# Shaping a minibinder against epoxyqueuosine reductase QueH

A tyrosine is the only aromatic residue at this site on epoxyqueuosine reductase QueH. Around it lies a largely helical surface of alanines and isoleucines, bordered by glutamates, lysines and a glutamine.

Target sequence: MKILVHICCAPCFAYPHKRLMEEGHEVTGYWYNPNIHPYMEYRARKEALQKYAEIEEVEVIYEGYDFIDYLKMQLQNVERPQRCINCYSYRLERAAKYAKQHGFDAFTTTLLVSHHQYHDSIKKVGEEMGEKYGIPFYYEDSRPGYKQGKAIAKAYSLYSQKYCGCLISEWERFGGMKEATR

Starting 64-residue minibinder: QMSRPERAIRRLQARLRAARRAARRVDERNPDGDDRRADQLEIRLYRIIAVLKQGIRKLKRLMQ

A model of the two together, with the target as the first chain:
């Protein structure tokens, strides 16, 4: 199959990419992550993916950075889990639309590799967006490959993210919530 | 064809396949990541794989 893979980060792509190629699929990466803040973090993660793609000779489509529009959407629901579900929907909708418009057979996401995401919600959102745009969502539980992805990222000297991506997640991850006045 | 660059590419491809098999074996022996030595070996094997791929790419460009 010709599969479009939404890529949340390069370390998260390494295992799903390898797995899909071993199964005989044609893989194209899709970088759309307006959720990554601040801009310098976004750039570091994008450059890590560019480095990975050069080493592995995989094609990646790089979308723009819709920073302001993403922020407007995120502020509607700032609490877990809905904040994260809305983030998945925002990114996966664009991937599904692109995959349909450009003749792909299916789409998937590297979000499925994470042990720290709402896995069943990612699956559900992927399937809903697939139905909405008339393109199959390729589901495989990639969490068993998380360790391999980290090893490849280390070997390639890729920038490793320290939080999911958005400023709220960074604030939660490093304990900044304890310092809030409210 | 038996040109020097073509023979070199075939050697690198054979080493690449061997390195990939070794990385798979190491990963299969350490599924939980609890063995620090196995993790370090796996990282070194992926570094070798990257170097071999780069070498093959460079040789292919020189033949064009």
């Amino acid at each position: 199959m010709k599969i479009l893979v939404h890529i949340c980060c390069a370390p998260c792509f390494a295992y799903p990419h390898k797995r899909l190629m071993e199964e005989g699929h044609e893989v194209t990466g899709y970088w759309y992550n307006p959720n990554i803040h601040p801009y310098m973090e976004y750039r570091a993660r994008k450059e890590a993916l560019q480095k990975y793609a050069e080493i592995e000779e995989v094609e990646v489509i790089y979308e723009g950075y819709d920073f302001i529009d993403y922020l407007k959407m995120q502020l509607q629901n700032v609490e877990r889990p809905q904040r994260c579900i809305n983030c998945y929907s925002y990114r996966l909708e664009r991937a599904a639309k692109y995959a349909k418009q450009h003749g792909f057979d299916a789409f998937t996401t590297t979000l499925l590799v994470s042990h720290h995401q709402y896995h069943d919600s990612i699956k559900k959102v992927g399937e809903e967006m697939g139905e909405k745009y008339g393109i199959p969502f390729y589901y495989e539980d990639s969490r068993p490959g998380y360790k391999q992805g980290k090893a490849i990222a280390k070997a390639y000297s890729l920038y490793s993210q320290k939080y999911c991506g958005c400023l709220i997640s960074e604030w939660e991850r490093f304990g900044g919530m304890k310092e809030a006045t409210r | 064809q038996m040109s020097r660059p073509e023979r070199a590419i075939r050697r690198l491809q054979a080493r690449l396949r061997a390195a990939r098999r070794a990385a798979r074996r190491v990963d299969e022996r350490n599924p939980d990541g609890d063995d620090r030595r196995a993790d370090q070996l796996e990282i070194r094997l992926y570094r070798i794989i990257a170097v071999l791929k780069q070498g093959i790419r460079k040789l292919k460009r020189l033949m064009q």

All structures and effects described here are computational predictions of the interface, not measurements. Every replacement is in the binder, and the contact partners named belong to the target.

## Trial 1: Asp32Lys

The binder's loop residue Asp32 only grazes Lys147. Lysine ranks better and is carried forward. Its contact with Lys147 is just as faint, so the contacts leave the gain unexplained.

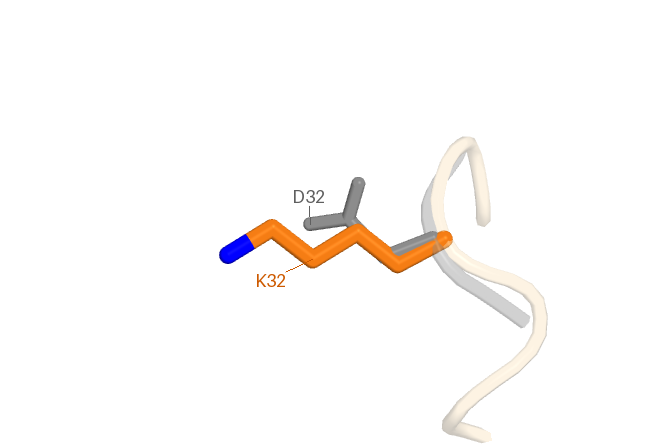
Asp32Lys, with no target residue near enough to draw; close-ups show old side chains gray, new ones orange and target residues blue. Throughout, dashed lines are the polar contacts of just the one model drawn; only those that persist from model to model count as bonds in the text.

## Trial 2: Ala50Met

Ala50, in the binder's second helix, rests against Tyr156. The replacement is predicted to strengthen binding and joins the current lead. Methionine keeps that contact and also reaches Ile55, probably because its long, flexible side chain covers nonpolar surface that a methyl group cannot.

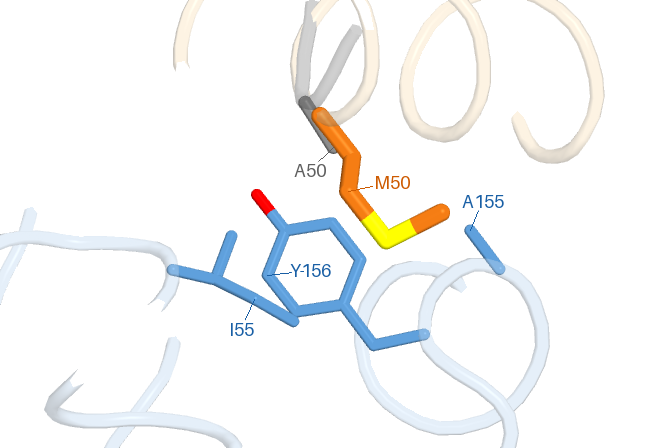
Ala50Met beside target Ile55, Ala155 and Tyr156.

## Trial 3: Asp27Val + Lys32Glu + Met50Val + Arg57Leu

In the current lead, first-helix Asp27 lies against Gln148, Lys32 brushes Lys147, and Met50 spans Ile55 and Tyr156. Second-helix Arg57 touches Glu54 and Glu57 and hydrogen-bonds to the Glu54 backbone.

The combination ranks worse and is dropped. Val27 and Glu32 make no lasting contact, Val50 keeps only Tyr156, and Leu57 only Glu57. Reduced packing and the lost hydrogen bond may outweigh new bonds elsewhere, including a salt bridge from binder Arg61 to Glu54.

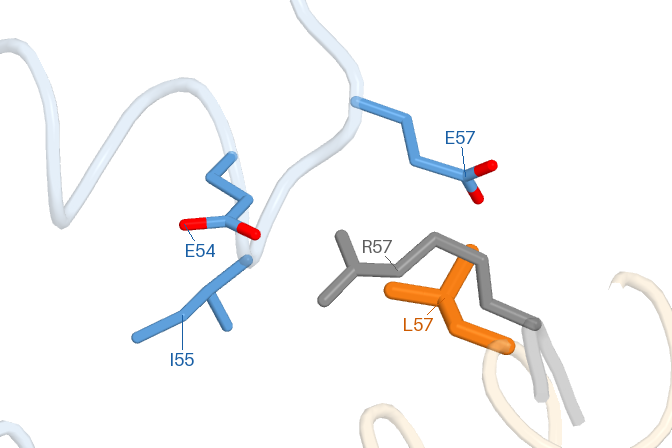
Arg57Leu with target Glu54, Ile55 and Glu57.

## Trial 4: Asp27Asn + Ile43Thr + Met50Glu + Arg57Gln

Positions 27, 50 and 57 start with the same contacts, while second-helix Ile43 nestles against Ala151, Lys154 and Ala155. This variant comes out far behind in the prediction and is discarded. It has no reliable placement on the target. Making two hydrophobic contact residues polar is a plausible cause, though no replacement is isolated.

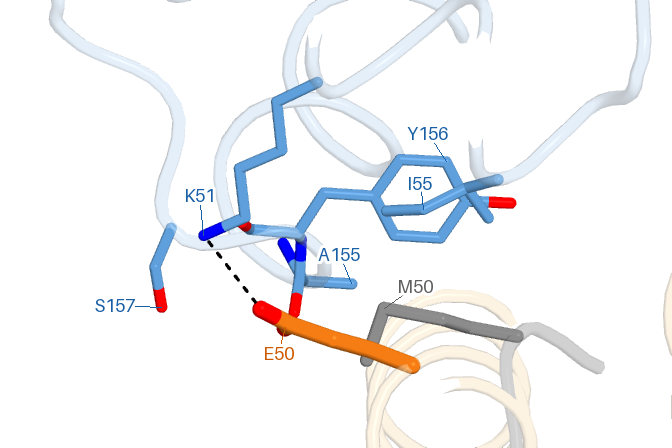
Met50Glu amid target Lys51, Ile55, Ala155, Tyr156 and Ser157.

## Trial 5: Arg57Gln

Arg57, bonded to the Glu54 backbone and touching Glu57, now changes alone. Glutamine is predicted to be beneficial and is kept. It hydrogen-bonds to the backbones of both Glu54 and Ile55 while still touching Glu57. Its amide apparently suits these backbone groups, and its success shows that a rejected combination can hide a useful replacement.

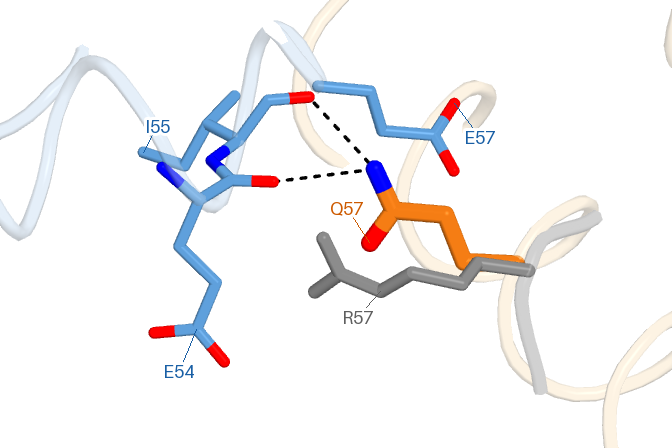
Arg57Gln facing target Glu54, Ile55 and Glu57.

## Trial 6: Asp27Gln + Tyr46Gln + Arg47Gln + Gln57Asp

Asp27 now forms a salt bridge with Lys147. On the second helix, Tyr46 hydrogen-bonds to Gln148 and covers Ala151 and Ile152, Arg47 leans on Ala155, and Gln57 holds its two backbone partners.

The variant ranks far worse and is rejected, with no dependable model of the complex. Losing the aromatic ring could contribute, as could placing aspartate among target glutamates.

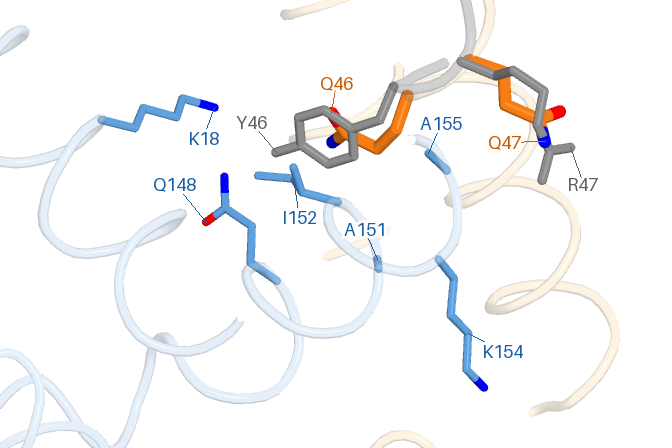
Tyr46Gln and Arg47Gln near target Gln148, Ala151, Ile152, Lys154 and Ala155.

## Trial 7: Gln1Asn + Asp27Leu + Met50Ala + Gln57Arg

Terminal Gln1 has no steady partner, Asp27 pairs with Lys147, Met50 contacts Ile55 and Tyr156, and Gln57 bonds to the target backbone. Together the replacements are predicted to weaken binding, so the current lead stands.

Asn1 stays free and Leu27 meets Gln148. Ala50 loses Ile55, while Arg57 trades the backbone bonds for a salt bridge with Glu57. Undoing two earlier gains probably explains the decline.

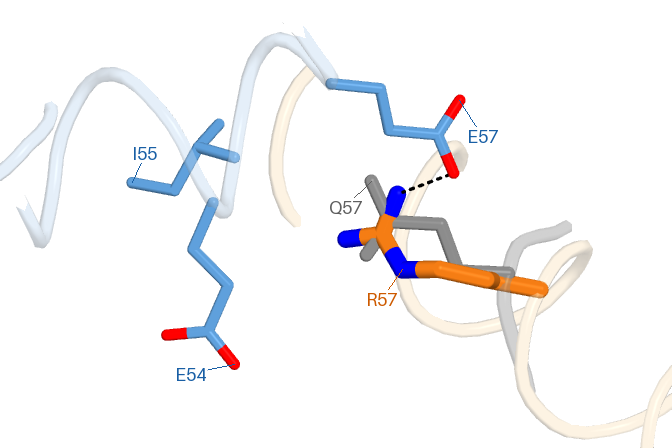
Gln57Arg alongside target Glu54, Ile55 and Glu57.

## Trial 8: Pro31Trp

Pro31, in the binder's loop, skims Lys147. Tryptophan is predicted to be deleterious and is not kept. Its ring merely brushes Pro144; binder Asp39 gains a salt bridge with Lys147, but binder Tyr46 loses Ala151. Removing proline's rigidity may disturb the neighboring packing.

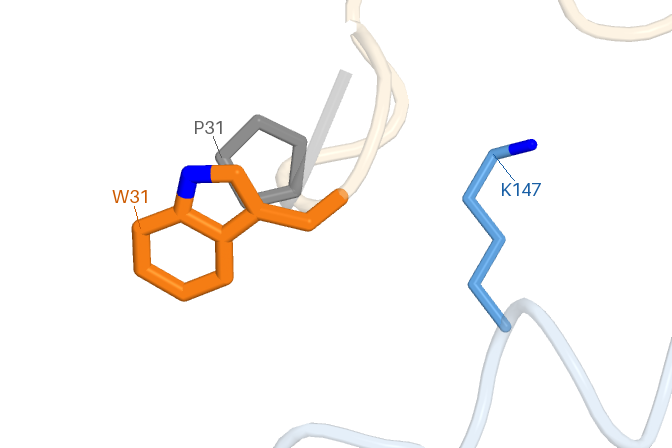
Pro31Trp near target Lys147.

## Trial 9: Arg47Leu

Arg47 has one partner, Ala155. Leucine ranks far worse and is abandoned, and the binder can no longer be placed with confidence. One packing contact hardly explains so large an effect; arginine's length or charge may matter.

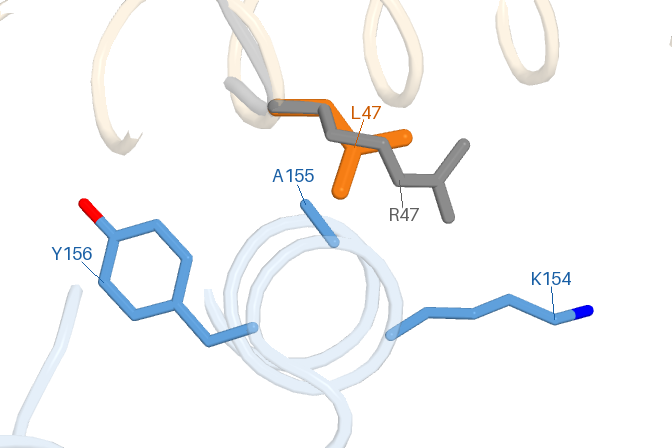
Arg47Leu overlaid on the earlier design's pose, with target Lys154, Ala155 and Tyr156.

## Trial 10: Arg47Lys

The same arginine, resting on Ala155, becomes lysine. This is predicted to be neutral, and arginine stays. Lysine preserves the contact, consistent with a preference for a long, unbranched chain with a positive tip.

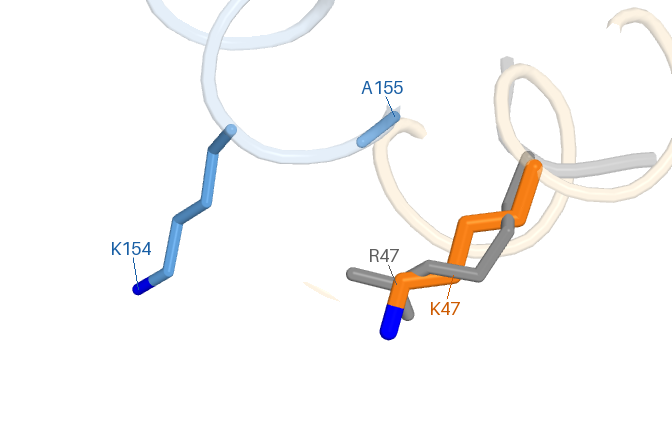
Arg47Lys beside target Lys154 and Ala155.

## Trial 11: Arg24Asn + Gly33Glu + Ile43Trp + Arg47Trp

First-helix Arg24 forms a salt bridge with Glu22, and loop Gly33 grazes Lys147. Ile43 contacts Ala151, Lys154 and Ala155, sharing the last with Arg47.

The prediction puts this set far behind, and it is discarded. No trustworthy pose emerges. Two tryptophans may crowd the target helix, although the lost salt bridge or altered loop could also contribute.

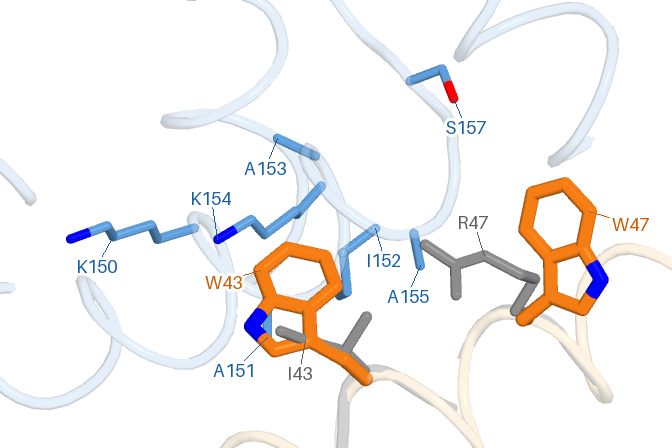
Ile43Trp and Arg47Trp overlaid on the earlier design's pose, with target Ala151, Lys154, Ala155 and their neighbors.

## Trial 12: Asp27His

Asp27 still makes its salt bridge with Lys147. Histidine comes out ahead in the prediction and enters the current lead. It lies against Gln148 instead, and binder Glu42 loses contact with Ala151. A flat, polar ring against the glutamine may be worth more than an exposed ion pair.

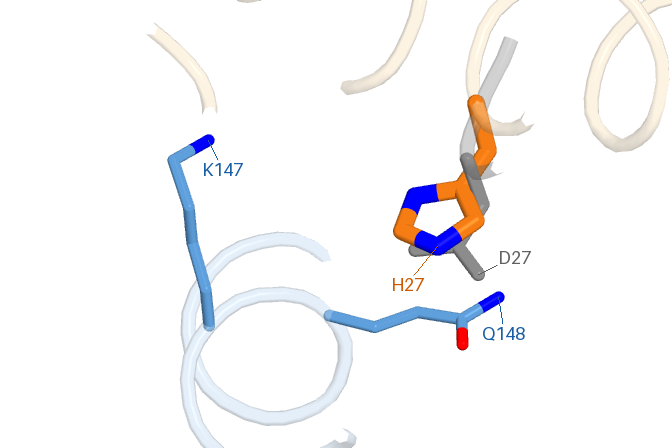
Asp27His with target Lys147 and Gln148.

## Trial 13: Arg20Glu + Ala38Gly + Arg47Lys + Val51Glu

Arg20 in the first helix and Ala38 and Val51 in the second have no steady partners, while Arg47 rests on Ala155. The combination ranks better, and all four replacements are kept.

Lys47 only just reaches Ala155, and the others remain out of steady contact. The contacts do not explain the gain, though the binder's reduced positive charge might play a part.

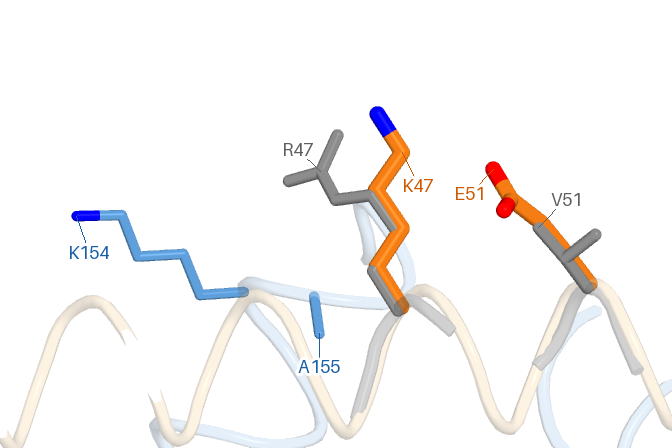
Arg47Lys and Val51Glu, with target Lys154 and Ala155.

## Trial 14: Arg4Pro

Arg4, at the start of the first helix, makes no lasting target contact. Proline leaves the ranking about the same and is not adopted. It too stays clear of the target, and a helix's first turn often tolerates proline.

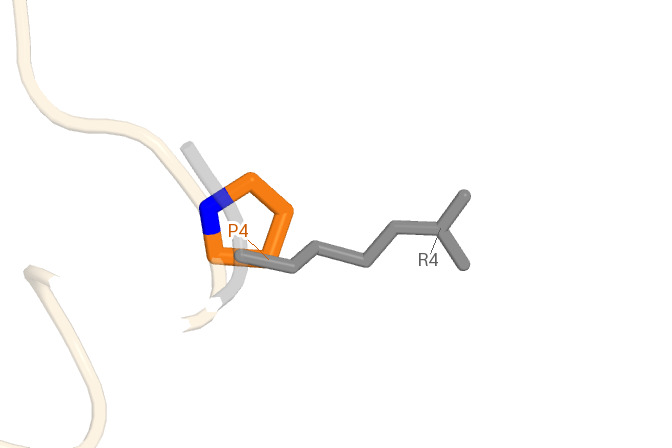
Arg4Pro, with no target residue near enough to draw.

## Trial 15: Lys60Arg

Lys60, late in the second helix, has no steady partner. Arginine is predicted to be neutral, so lysine remains. Arg60 does form a salt bridge with Glu57, but competition from water may leave little net benefit.

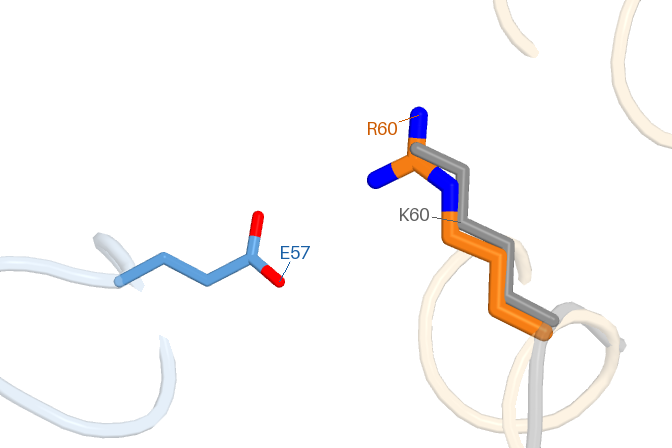
Lys60Arg beside target Glu57.

## What this target wants from a binder

The best design comes from trial 13. It ranks far better than the start and has a confidently predicted interface.

Final sequence: QMSRPERAIRRLQARLRAAERAARRVHERNPKGDDRRGDQLEIRLYKIIMELKQGIQKLKRLMQ

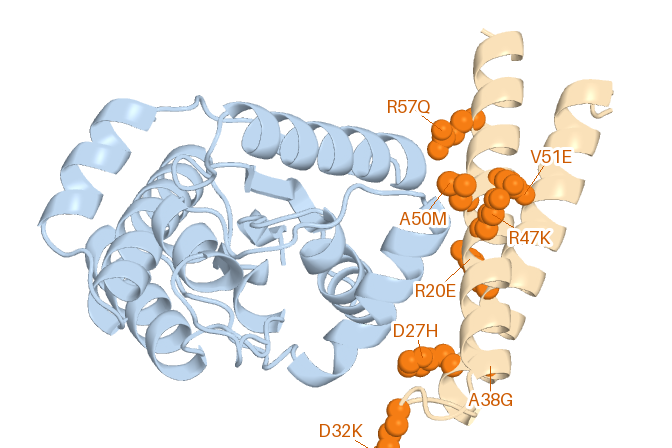
The final complex, with the target pale blue, the binder pale orange and side chains that differ from the start as orange spheres.

The predictions favor a hydrophobic center on the binder's second helix: Ile43 against Ala151, Lys154 and Ala155; Tyr46 over Ala151 and Ile152, with a hydrogen bond to Gln148; and a long nonpolar Met50 reaching Ile55 and Tyr156. Positions 43 and 46 change only in combinations, so their exact needs are less certain.

Around this center, the favored binder residues are histidine at 27 against Gln148, glutamine at 57 bonding to the Glu54 and Ile55 backbones, and arginine or lysine at 47. Salt bridges complete the rim, joining binder Arg24 to Glu22, binder Asp39 and Glu42 to Lys147, and binder Lys53 to Glu56.

The predictions argue against leucine at 47, tryptophan at 31, a short side chain at 50 and, more tentatively, polar or oversized replacements in the hydrophobic center. An extra peripheral salt bridge need not improve the ranking.